The target is a MarR family transcriptional regulator from Fusobacterium.

Target sequence: MKREKNEDIGFFVKKISNHIEREMYNQYKNYSLKDITLMNIMIINFLATVDKDKEVFQKDIEEEFYINKATASKMLSLMEEKSLIERVPLENDGRLKKIVVLEKGESLKIVGKEIINNLENKLKKDITQEELDIFKKVCRLLIKNMEK

Starting nanobody (the binder, numbered sequentially along its chain): QVQLVESGGGSVQAGGSLRLSCAASGKTRSILSMGWFRQAPGKEREGVAALNTVFGNTYYADSVKGRFTVSLDNAKNTVYLQMNSLKPEDTALYYCAAGRSFLRVKNPFGGFDYWGQGTQVTVSA

In silico complex, binder last:
Amino acid sequence: MKREKNEDIGFFVKKISNHIEREMYNQYKNYSLKDITLMNIMIINFLATVDKDKEVFQKDIEEEFYINKATASKMLSLMEEKSLIERVPLENDGRLKKIVVLEKGESLKIVGKEIINNLENKLKKDITQEELDIFKKVCRLLIKNMEK
Amino acid sequence: QVQLVESGGGSVQAGGSLRLSCAASGKTRSILSMGWFRQAPGKEREGVAALNTVFGNTYYADSVKGRFTVSLDNAKNTVYLQMNSLKPEDTALYYCAAGRSFLRVKNPFGGFDYWGQGTQVTVSA
């Protein structure tokens, strides 16, 4: 007995997400970087894409990557040990520490940019700009529906 | 941009050693990889040795493994190629190259953006 093909929105989104994660890991492995994880690269990429006038804190990492405080704290501590980032107390509130990308971490920005660009190009193959615009509009609505 | 100047070429008997140097100048902070290529008369240019400048990973052509060593002096923005146990087959024009990306595992010699003029190495029997 054959099952009917699953065309639920949730099925498509989960399947696409799984393919994206595997493709990103495959591209990352091609770089052979010593002691640098894909998550390290993605955090650096996030920091590189935030507005230059905006300060980034651990809470922003927690929200962006859907990880808890303990996990984020551990990841950031390890990235400091690798000299990729530094957490610097704010002058006006020493309890808050902004995340600053160091020179070694800056070198990883190109890796993150290349991975995302290659992934986006692969996803967009044979899809018109009009189709992409409609798809993104629908995605924003789906996200909004799930937030309330 | 980036300028690369090679030096240290010359003539040597088989079994001898030479050390090539390549000094980088200009916007050197953008350089994430450096390496050495060679081209013998009538042959295609081939990769010899390369490294990632920040993380130190190195790659060698099979024909030179165990005989050549690539290294970097970050303070001088200078990459070296120590060539030991030289053979007549190593005779070629040696080029320094630099790239704005890290080396790739499957094609470590395929991503260089800047090139020097070359320095001649001649190995006699």

All structures and changes in binding described here come from computation, and none has been measured.

Q: What happens when the starting binder takes L32->S + L103->V, in CDR1 and CDR3?

A: The design is inferior by the score, so the starting sequence remains the template, the best design so far. The binder's L32 only grazes the target's S107 and I110, and its L103 grazes N30 and Y31. The mutant cannot be placed on the target with confidence. The leucines may help shape their loops despite their light contacts, but the effects of the two mutations cannot be separated.

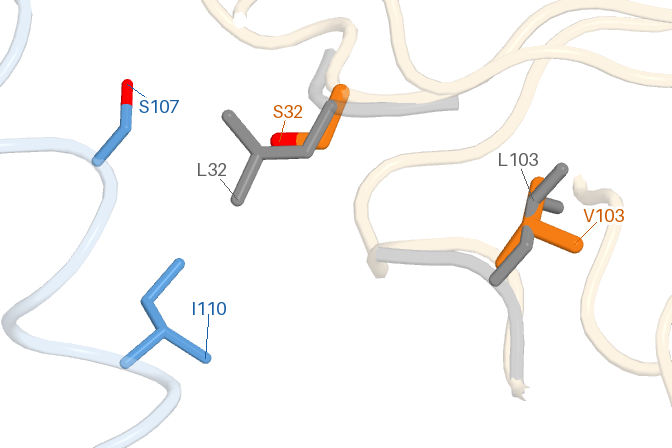
L32->S + L103->V near the target's S107 and I110, with old side chains in gray, new ones in orange and target residues in blue. In every panel, a dashed line is a polar contact in that particular model; the discussion ignores those that don't recur across predictions.

Q: How does the binder respond to N57->A in CDR2?

A: Predicted affinity is about the same, and the template keeps N57. The asparagine hydrogen bonds to the backbone of the target's S32, whereas alanine has no polar side chain and just brushes that residue. The binder's F55 meanwhile gains contact with the target's L84. Either the hydrogen bond is worth little, or the new packing offsets its loss.

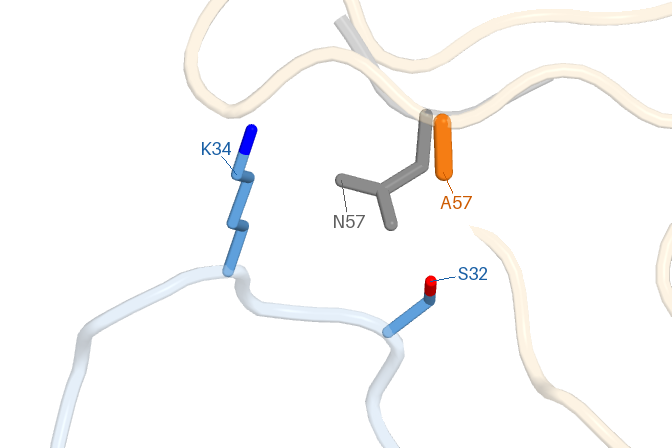
N57->A beside the target's S32 and K34.

Q: What does R104->Y do in CDR3?

A: The modelled interaction is essentially unchanged, so the mutation is not kept. The binder's arginine rests against the target's N30 and Y31, hydrogen bonds to Y31 and forms a salt bridge with E114. Tyrosine retains only the packing on Y31. Elsewhere, the binder's F55 reaches the target's L84, F102 reaches L108, and L103 makes a backbone hydrogen bond with the target's S32. These gains may compensate for the lost charge pair.

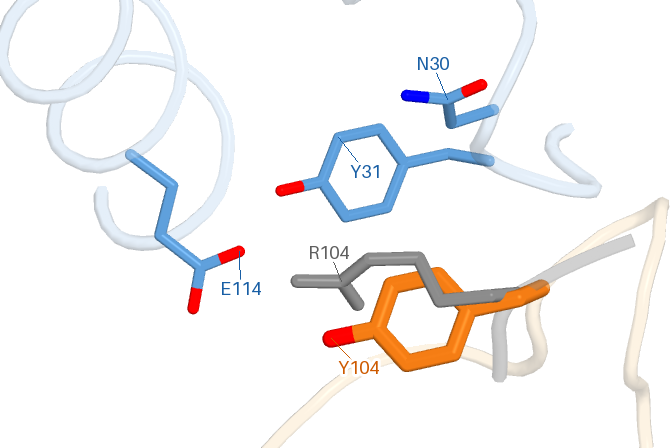
R104->Y with the target's N30, Y31 and E114.

Q: And R104->K + V105->K, side by side in CDR3?

A: Predicted affinity is higher, and this design becomes the template. The binder's K104 preserves the salt bridge to the target's E114 and the packing on Y31, while giving up arginine's other contacts. K105 keeps valine's backbone pairing with the target's N30 and its packing on N30 and S32, and adds another hydrogen bond from its backbone to N30. The neighbouring binder residue K106 now also packs and hydrogen bonds there. A closer fit around N30 plausibly explains the gain, though neither mutation can be credited alone.

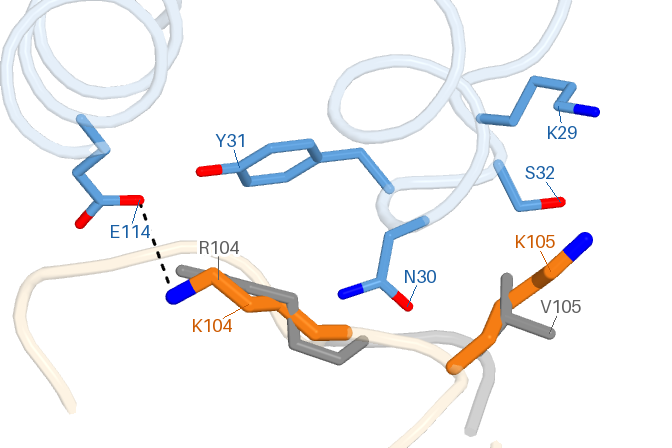
R104->K + V105->K with the target's K29, N30, Y31, S32 and E114.

Q: What is the effect of N52->Y in CDR2?

A: The modelled interaction gets much weaker, and the template stands. The binder's N52 makes only glancing contact with the target's L33, and with tyrosine there is no reliable bound structure. A large ring may not fit beside L33, a residue the binder's F55 and F102 already press against.

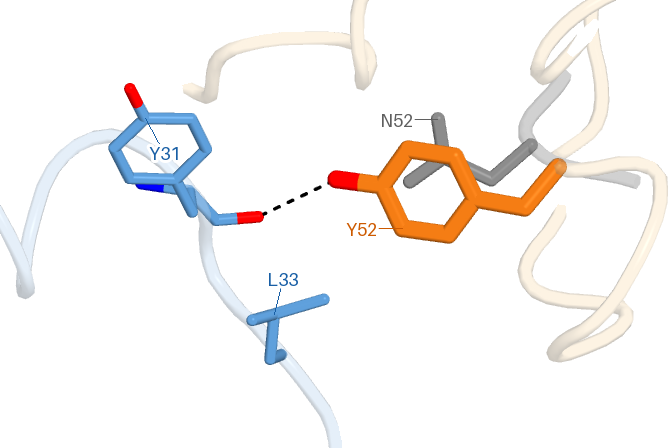
N52->Y near the target's Y31 and L33.

Q: How about N52->S at the same position?

A: This design is superior by the score and takes over as the template. Serine makes no lasting contact with the target, but the binder's F55 now reaches K34, and F102 reaches L108 and I110. Taken with the tyrosine result, this suggests that a small residue at 52 leaves room for the phenylalanines to settle. The gain comes even though the binder's K104 loses its salt bridge to the target's E114.

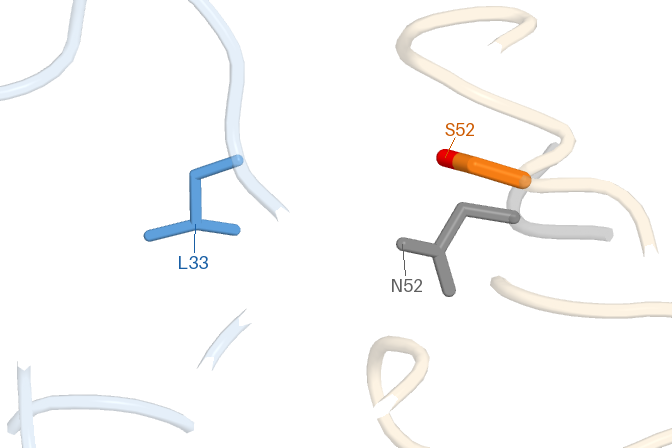
N52->S beside the target's L33.

Q: What comes of N57->R in CDR2 + K104->Y in CDR3?

A: Predicted affinity is far lower, and neither mutation is carried forward. In the template, the binder's N57 hydrogen bonds to the target's S32, including its backbone, while the binder's K104 lies against N30 and Y31. The mutant's position on the target is uncertain. Since tyrosine at 104 is tolerated in the starting design, suspicion falls on the long, charged arginine at 57, but the background differs and arginine is not tested alone.

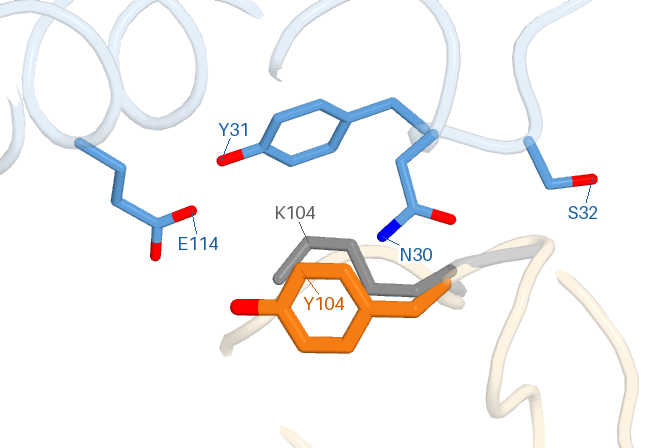
K104->Y, with the variant laid onto the earlier design's pose, near the target's N30, Y31, S32 and E114.

Q: How does S101->E in CDR3 fare?

A: It is markedly inferior by the score, so the template keeps its serine. The binder's S101 hydrogen bonds to the target's E114, whereas glutamate finds no stable partner. The likely reason is that a hydrogen bond donor has been replaced by a negative charge, which E114 would repel.

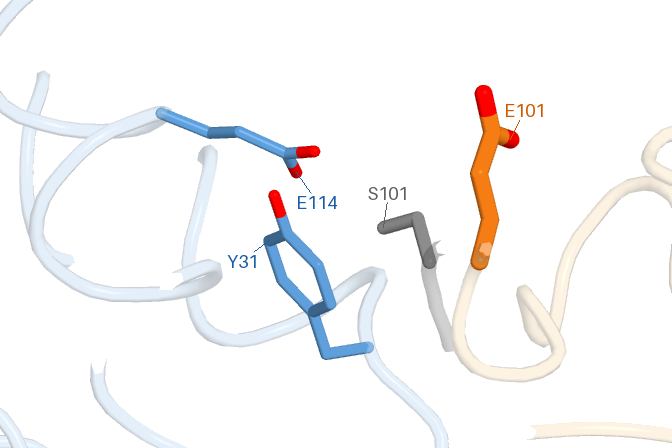
S101->E with the target's Y31 and E114.

Q: What follows from K105->T in CDR3?

A: The modelled interaction gets weaker, and lysine stays. Threonine retains the hydrogen bond to the backbone of the target's K29, the backbone pairing with N30 and the packing on S32. It loses lysine's additional hydrogen bond to N30 and its packing on N30 and Y31. Farther away, the binder's F55, S101 and F102 lose contact with the target's K34, E114 and I110, respectively. A short, branched side chain seems to cover this stretch less well than a long, flexible one.

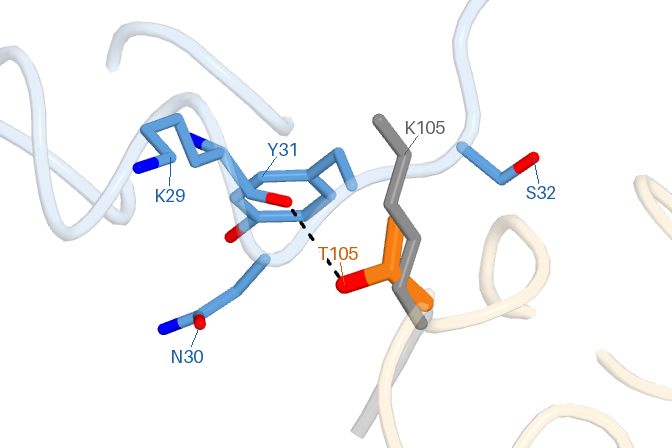
K105->T against the target's K29, N30, Y31 and S32.

Q: Where does R100->L in CDR3 leave the binder?

A: The design is about level with the template by the score and is not adopted. Arginine and leucine both merely skim the target's I110, so a hydrophobic side chain here finds no extra packing. The binder's N57 loses its hydrogen bond to the backbone of the target's S32 at no evident cost, in keeping with the earlier alanine result.

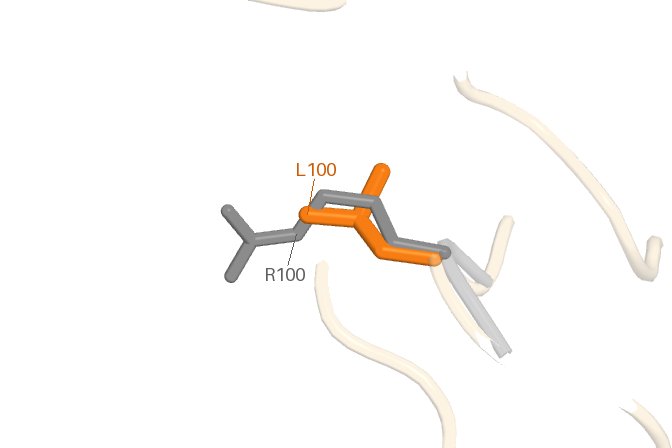
R100->L, with no target residue close enough to be drawn.

Q: What about K105->P + G111->N, both in CDR3?

A: Predicted affinity is much lower, and the template is retained. The binder's K105 engages the target from K29 through S32, while G111 has no persistent contact, and the mutant yields no trustworthy complex. Proline lacks a backbone NH, and replacing glycine restricts the shapes a loop can take. Either could disturb CDR3, and this design does not distinguish them.

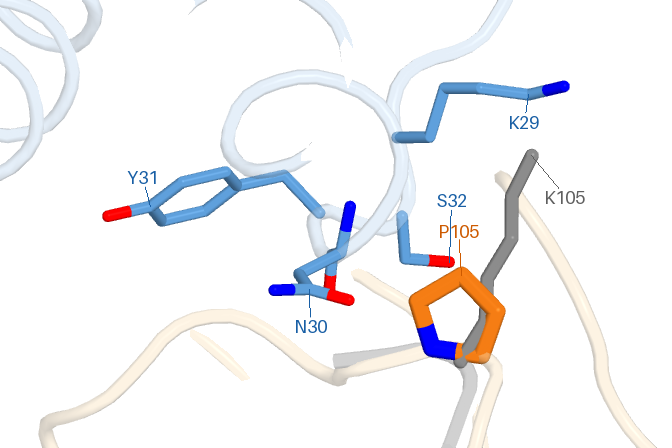
K105->P with the target's K29, N30, Y31 and S32.

Q: What results from F55->W + N57->L in CDR2?

A: The design is far inferior by the score, and both mutations are dropped. The binder's F55 nestles among the target's L33, K34, I36, K104 and L108, and its N57 hydrogen bonds to the target's S32. No dependable binding mode emerges for the mutant. Tryptophan may be too large for the phenylalanine's site, or leucine too bulky beside S32. The missing hydrogen bonds are a less convincing explanation, since alanine at 57 is tolerated in the starting design.

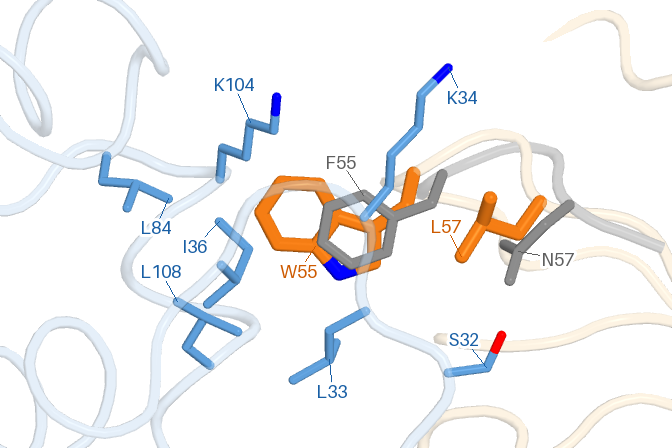
F55->W + N57->L among the target's S32, L33, K34, I36, L84, K104 and L108.

Q: What does S101->N in CDR3 bring?

A: The modelled interaction gets stronger, making this design the new template. Like serine, the binder's asparagine hydrogen bonds to the target's E114, and it also packs against I110. The salt bridge between the binder's K104 and E114 returns. A neutral amide appears to suit this helix because it can donate to the glutamate, as E101 could not, while reaching farther than serine.

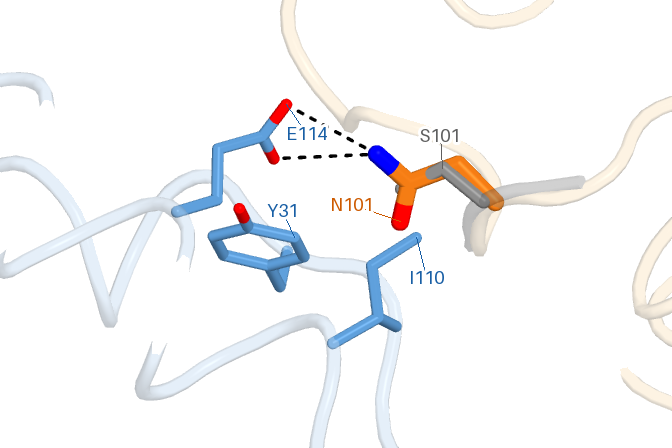
S101->N with the target's Y31, I110 and E114.

Q: How does K105->P behave on its own?

A: Predicted affinity is drastically lower, so the template keeps K105. Lysine's network with the target's K29 to S32 gives way to a complex that cannot be modelled with confidence. Proline alone is therefore enough to do the damage in this background. Valine, lysine and threonine here all pair their backbone with the target's N30, and proline's rigid ring and missing NH probably prevent that arrangement.

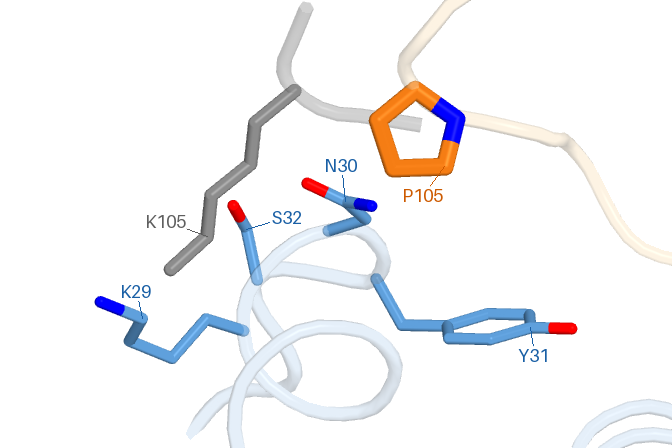
K105->P beside the target's K29, N30, Y31 and S32.

Q: And K105->R at that same CDR3 position?

A: The modelled interaction is about as strong as before, and the template is unchanged. Arginine keeps all of lysine's contacts and adds hydrogen bonds to the backbone of the target's Y31 and L33, while the binder's K104 loses its salt bridge to E114. The extra bonds bring no net benefit, and both long, basic side chains appear to suit the site.

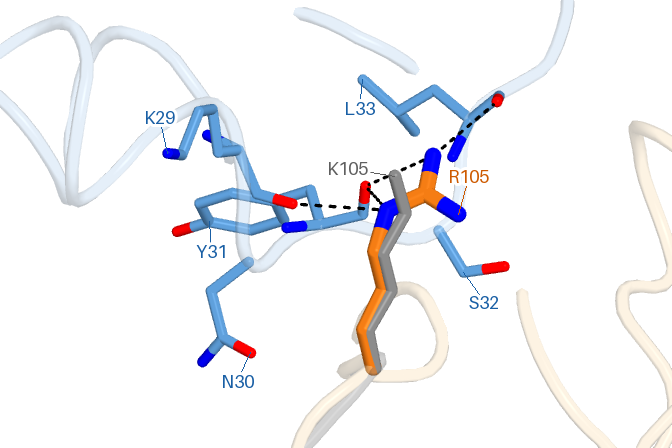
K105->R with the target's K29, N30, Y31, S32 and L33.

The best design overall carries N52->S + S101->N + R104->K + V105->K. It is far superior to the start by the score, and its predicted interface is moderately confident.

Final sequence: QVQLVESGGGSVQAGGSLRLSCAASGKTRSILSMGWFRQAPGKEREGVAALSTVFGNTYYADSVKGRFTVSLDNAKNTVYLQMNSLKPEDTALYYCAAGRNFLKKKNPFGGFDYWGQGTQVTVSA

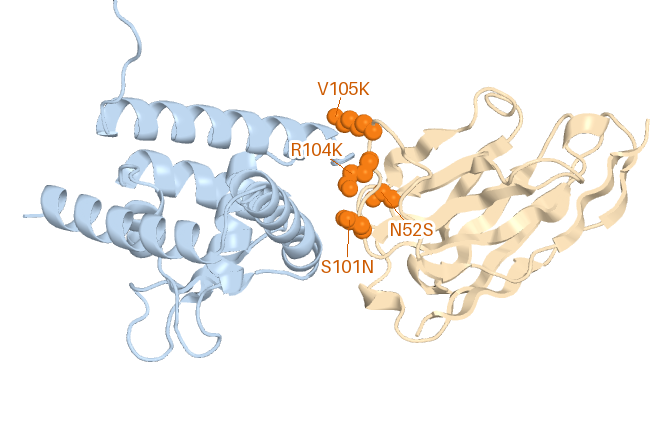
The whole final complex, with the target in pale blue, the binder in pale orange and the side chains that differ from the start as orange spheres.

The predictions favor a binder that combines aromatic packing with backbone hydrogen bonding. Two binder phenylalanines share the target's L33 and L108, with F55 also covering K34, I36 and the target's K104, and F102 covering S107, I110 and V111. Nearby, binder position 52 does best with a small serine. Binder residues 103 to 106 follow the target's K29 to S32 stretch, where position 105 favors a long lysine or arginine with its backbone free to pair with N30. Facing the target's E114, binder position 101 favors a neutral hydrogen bond donor, with asparagine ahead of serine. The salt bridge from binder position 104 and the hydrogen bonding from position 57 appear more dispensable.

The changes to avoid in the binder are tyrosine at 52, glutamate at 101, and proline or, less severely, threonine at 105. Larger residues at 55 and 57, and smaller ones at 32 and 103, also call for caution, although the predictions count against them only in combinations.